# Shaping a nanobody against molybdopterin synthase

A surface that mixes exposed hydrophobic side chains with charged ones poses a chemical problem: a binder must cover the former without stranding the latter away from water or a partner. The catalytic subunit of molybdopterin synthase from Alphaproteobacteria presented such a site, spread over helices, strands and loops.

Target sequence: MLRRLEGDGDVGALASFIGLCRSENGRLAALELEHYPGMAERQIEAICQKALERFGAGRIVVRHRYGLMRPGETIVLVAATSSHRRAAFQSVDFIMDFLKTDAPFWKREHPADGTPGPWVEARAGDDADRARWQDKGMNS

Starting nanobody: QLQLVESGGGLVQAGGSLRLSCTASGSIGFAGWFRQGPGKEREFVAVIPRIGGFTYYVDSVKGRFTISRDNAKNTLYLQMNSLKSEDTAVYYCAAKSTANGGAQYWGKGTRVTVSS

Predicted structure:
Amino acid sequence: MLRRLEGDGDVGALASFIGLCRSENGRLAALELEHYPGMAERQIEAICQKALERFGAGRIVVRHRYGLMRPGETIVLVAATSSHRRAAFQSVDFIMDFLKTDAPFWKREHPADGTPGPWVEARAGDDADRARWQDKGMNS
Amino acid sequence: QLQLVESGGGLVQAGGSLRLSCTASGSIGFAGWFRQGPGKEREFVAVIPRIGGFTYYVDSVKGRFTISRDNAKNTLYLQMNSLKSEDTAVYYCAAKSTANGGAQYWGKGTRVTVSS
């Protein structure tokens, strides 16, 4: 995949982000993402086009999985090329912000004890501890 | 905590129309409507992105229901036309919060009853 992004004479930088499914110290058996046919593709194409226009990126690749995923598996890949590293990183960051809140995926956790969580529900009583991609996963 | 409050449910004759509203306490991203009929599992009805306007519907409501949103008011709508008795359900608003990294929330639901 990354080799497809190389080879342009104008490319000076390539940036990428890979999001992985975490085990959360064995708490999660799996993560499940439901999608809506055609919607994710259109929305992702639109945000990629906006990133090209805003930051002047050369090429952008986004791959986002859906369905059942186990700890260690890749959820998402975002890669961008540009003449300069700042634009490449800005494009990746911009697209990842969109994917957190606007990409058309509902998620549900499958805990190791076998009882799937609800499709759409905020976790009550949570400290900064755990199943949060957007938040403090580094410390909590 | 994002709060979602549905309104607009009620009793309506078959062939009639209702408009549901869902008001959020903050900014919402990807959003949709779900429903749960008597003795049935909750099913998706319609979903809408924050930007771009491409919507997606369950087949049984295509052409009759229209999802829309007003981002300035943090409000999601479902226009339901040509209602049928099988549309009888509790209708739930669902949305991702833009403030909590896309955390997912449900409303408490509003009941729609379609009489024949």

All structures and binding outcomes here were computed, with no affinity measurements behind them. Residues are numbered sequentially along each chain, not by an antibody scheme. Each variant was made from the best design so far, called the template.

Initially, binder F30, F34, A94, K96 and Q104 surrounded target W106, while binder F44, V47 and Y56 lay against target Y36.

## T98I

Binder T98 only grazed target T101. With T98I, the nanobody was predicted to bind more tightly.

Isoleucine packed against T101, suggesting that a larger, nonpolar side chain suited this spot. Binder R50 lost its salt bridge to target D102, which instead accepted hydrogen bonds from the binder's backbone. This variant became the template.

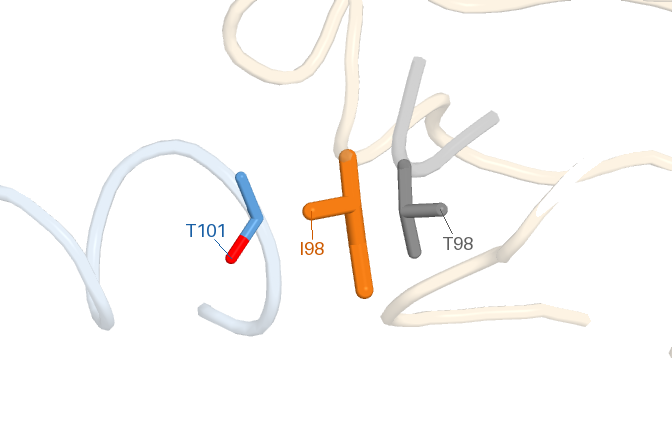
T98I beside target T101, with the old side chain gray, the new one orange and the target blue. Dashes in these pictures mark polar contacts in a single prediction; the description keeps to bonds found in a majority of the models.

## F54D

Binder F54 rested on target M39 and R42. Computationally, the F54D variant compared favorably with the template.

Aspartate formed a salt bridge with target R42, and the bridge from binder R50 to target D102 returned. Pairing the arginine's charge was probably worth more than covering it with a ring. F54D was kept.

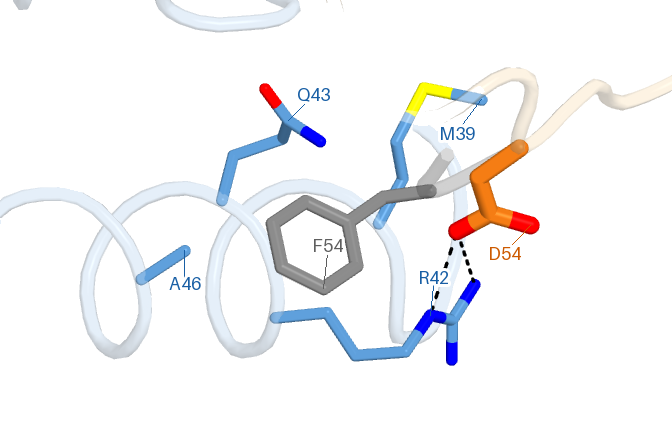
F54D with target M39, R42, Q43 and A46.

## F30L

Binder F30 touched target Y36, M39, D102, P104 and W106, and shared a backbone hydrogen bond with T101. Mutation to leucine left predicted binding about the same.

Leucine gave up Y36 and M39 but reached target A103 and retained the other contacts, apparently an even trade. The template stood.

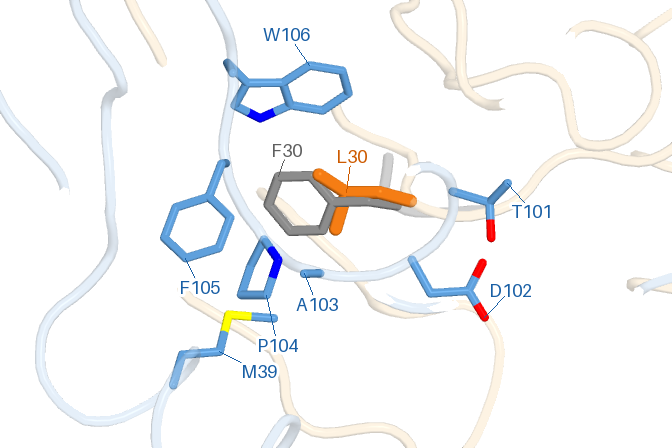
F30L with target M39 and the stretch from T101 to W106.

## I51L, Y56I and G102L

Binder I51 hydrogen-bonded through its backbone to target Q43, binder Y56 lay on target Y36 and P37, and binder G102 skimmed target K100 and T101. What followed from I51L, Y56I and G102L together was a large impairment of predicted binding.

L51 only brushed target K50, I56 shifted to target M39, and L102 met target D127. Binder F30 lost its backbone bond to target T101. The interface may have been displaced, but no single mutation could be blamed. All were dropped.

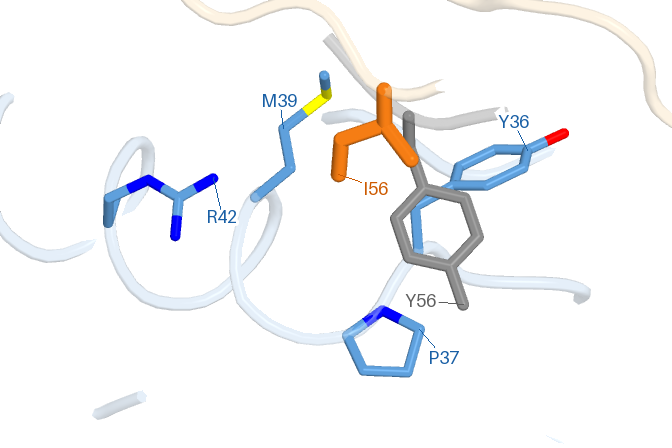
Y56I with target Y36, P37, M39 and R42.

## I51W

Binder I51, with its backbone bond to target Q43, was changed to tryptophan. The modelled grip neither tightened nor loosened appreciably.

W51 found no steady partner, so its ring probably added little. Elsewhere, the backbone of binder A99 bonded to target R130. The template was unchanged.

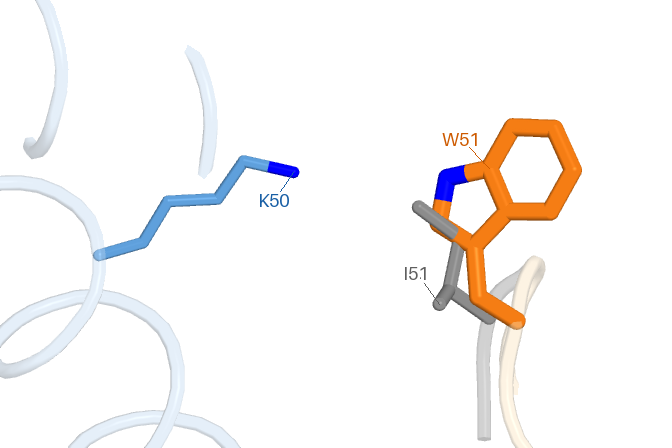
I51W with target K50.

## P49T, R50Q and I51W

Binder P49 and I51 contacted target Q43, while binder R50 packed and paired with target D102. With P49T, R50Q and I51W, the nanobody was predicted to bind much like the template.

T49 stayed against Q43, W51 reached target I47 and K50, and the backbones of Q50 and W51 bonded to D102. These gains may have offset the lost salt bridge. The variant was set aside.

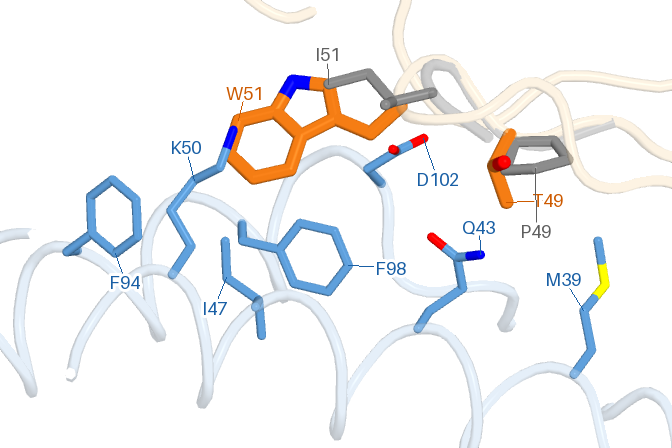
I51W and P49T amid target residues including Q43, I47, K50 and D102.

## F30L, P49T and I51W

This variant replaced binder F30, which spanned target residues from Y36 to W106, along with binder P49 and I51 beside target Q43. In the computation, it bound better than the template.

L30 settled on target D102, A103, P104 and W106, T49 still met Q43, and W51 had no lasting contact. Binder E41 gained a salt bridge to target R108, binder V47 reached target W106, and binder D54 reached target M39. F30L and I51W had each been neutral, and P49T was never tested alone, so the gain belonged to the combination, perhaps through a small change in seating. All three entered the template.

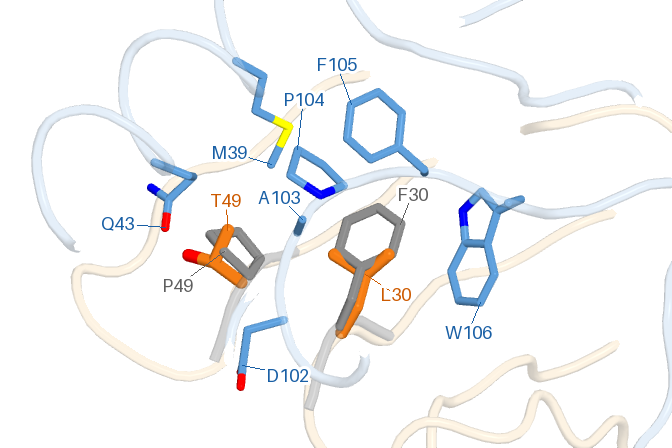
F30L and P49T with target M39, Q43 and D102 through W106.

## L30A

Binder L30 covered target D102, A103, P104 and W106. Trimming it to alanine worsened predicted binding.

A30 kept the backbone bond to target T101 but packed only against D102. Since both leucine and phenylalanine reached P104 and W106, a methyl group was probably too short. Leucine stayed.

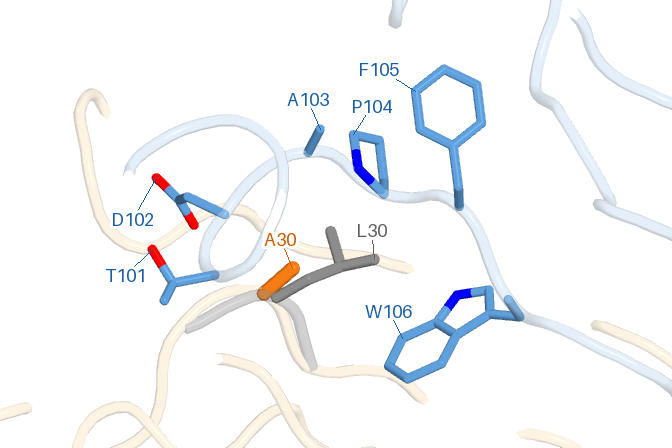
L30A with target T101 through W106.

## L30F, W51L and G102R

Binder L30 lay against target P104 and its neighbors, binder W51 lacked a steady partner, and binder G102 grazed target K100 and T101. The predicted consequence of L30F, W51L and G102R was severe impairment.

F30 regained target Y36 and M39 but lost the backbone bond to T101, and L51 held nothing steadily. R102 paired with target D126 while approaching the like charge of target K107. Repulsion or crowding may have contributed, although the mutations could not be separated. None was retained.

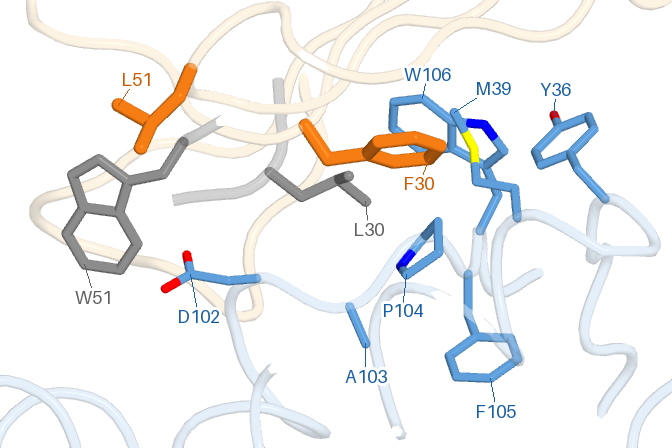
L30F and W51L with target Y36, M39 and D102 through W106.

## D54Y

Binder D54 touched target M39, paired with R42 and hydrogen-bonded to Q43. With D54Y, the computed grip loosened.

Tyrosine merely packed against Q43, and binder R50 lost its salt bridge too. As with phenylalanine, a ring seemed a poor substitute for a negative charge here. Aspartate remained.

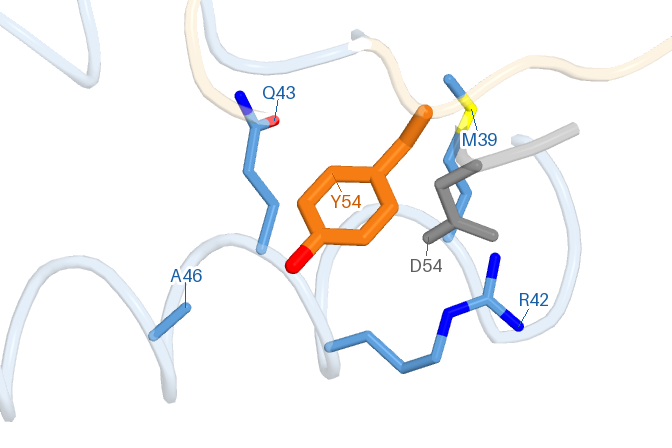
D54Y with target M39, R42, Q43 and A46.

## G29Y

Binder G29 made only glancing contact with target T101 and D102. The G29Y variant was predicted to bind more loosely.

Tyrosine packed against both, but binder R50 lost its salt bridge, binder K96 its bond to the backbone of target A103, and binder I98 its packing against T101. Accommodating the ring probably cost more than it returned, and the variant was discarded.

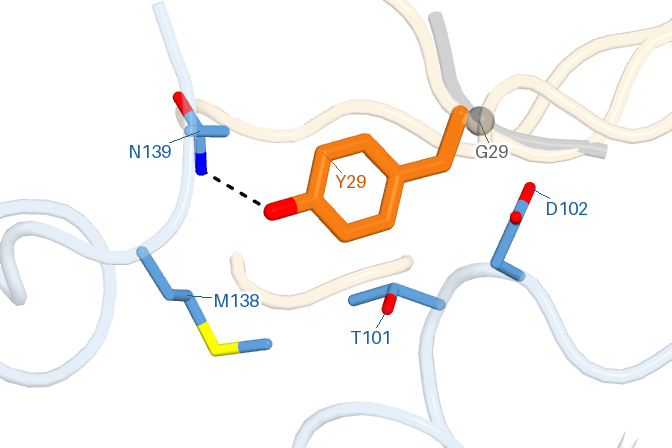
G29Y with target T101, D102, M138 and N139.

## G102P

Binder G102, lightly touching target K100 and T101, became proline. Computationally, this variant compared very unfavorably with the template.

Proline only skimmed target K100 and K107, while binder R50 lost its salt bridge and binder I98 its packing. These changes hardly explained so large a drop; the loop may have needed glycine's backbone freedom. Glycine was kept.

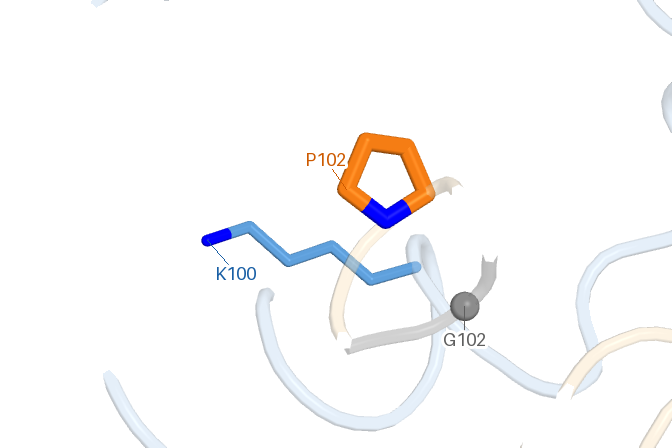
G102P near target K100, with the old binder laid onto the new pose.

## G29D

Binder G29, at the fringe of target T101 and D102, was changed to aspartate. The mutation weakened predicted binding.

D29 packed against T101, but binder R50 and K96 lost the same links as with tyrosine. Repulsion from target D102 was possible, though the shared losses pointed toward crowding. The template stood.

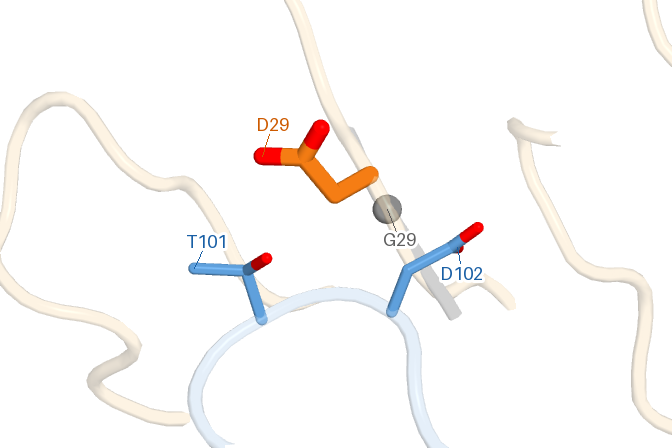
G29D with target T101 and D102.

## G29L

Leucine next replaced binder G29, which had brushed target T101 and D102. A large loss of predicted binding followed.

L29 met T101, but neighboring binder L30 lost its backbone bond to that residue and its packing against target D102 and A103. Aromatic, acidic and aliphatic replacements had all fared worse, suggesting a need for glycine's size or flexibility. G29 stayed.

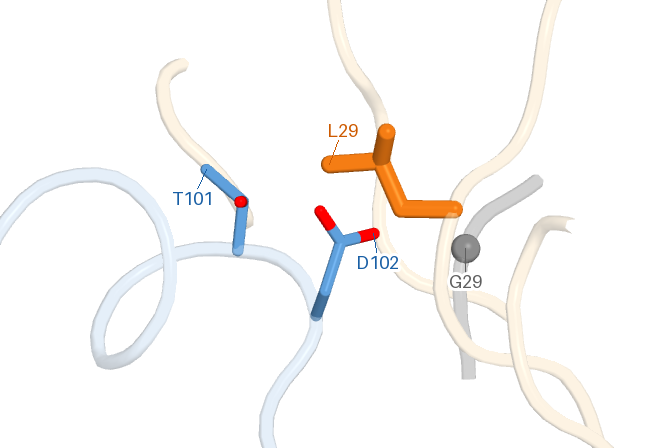
G29L with target T101 and D102.

## A31V

Binder A31 scarcely reached target W106. With A31V, the expected grip was essentially unchanged.

Valine also only grazed W106, so its added bulk apparently bought nothing. Binder L30 and I98 lost packing against target A103 and T101, respectively, without evident cost. The mutation was not adopted.

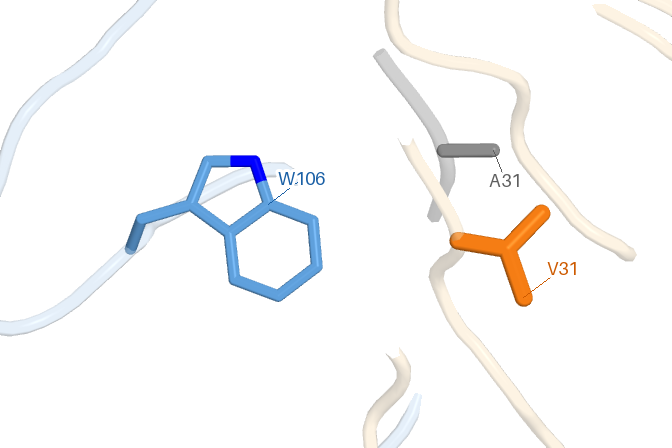
A31V with target W106.

## The resulting design and the target's preferences

The best design carried F30L, P49T, I51W, F54D and T98I, and was predicted to bind far better than the starting nanobody.

Final sequence: QLQLVESGGGLVQAGGSLRLSCTASGSIGLAGWFRQGPGKEREFVAVITRWGGDTYYVDSVKGRFTISRDNAKNTLYLQMNSLKSEDTAVYYCAAKSIANGGAQYWGKGTRVTVSS

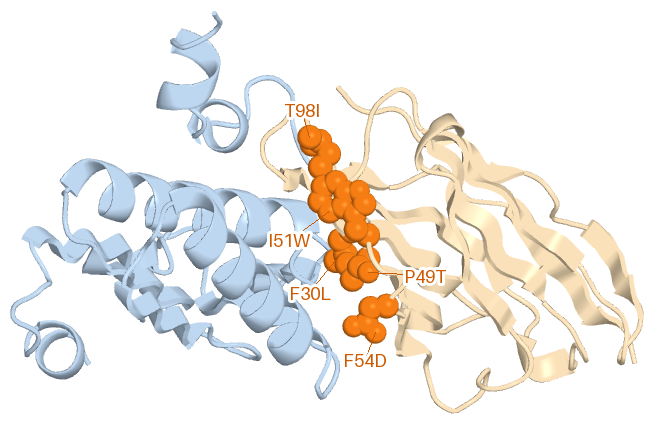
The final complex, with the target pale blue, the binder pale orange and side chains that differ from the start as orange spheres.

The predictions favored a hydrophobic center flanked by matched charges. Binder position 30 needed a nonpolar side chain, leucine or phenylalanine, long enough to reach target P104 and W106. Binder position 54 favored aspartate facing target R42, and position 98 favored isoleucine against target T101. The salt bridge from binder R50 to target D102 vanished in several weaker variants, but also in an improved one, so it did not appear essential.

Unmutated residues supplied much of the remaining modelled interface. Binder F34, F44, V47 and Y56 covered the region of target W106 and Y36, while binder K96, Q104 and W106 hydrogen-bonded to the target's backbone.

The predictions argued against alanine at binder position 30, aromatic rings at 54, and replacing the glycines at 29 and 102, although only proline was tested alone at 102. They favored added contact where it left the backbone bond between binder position 30 and target T101, and the packing around it, intact.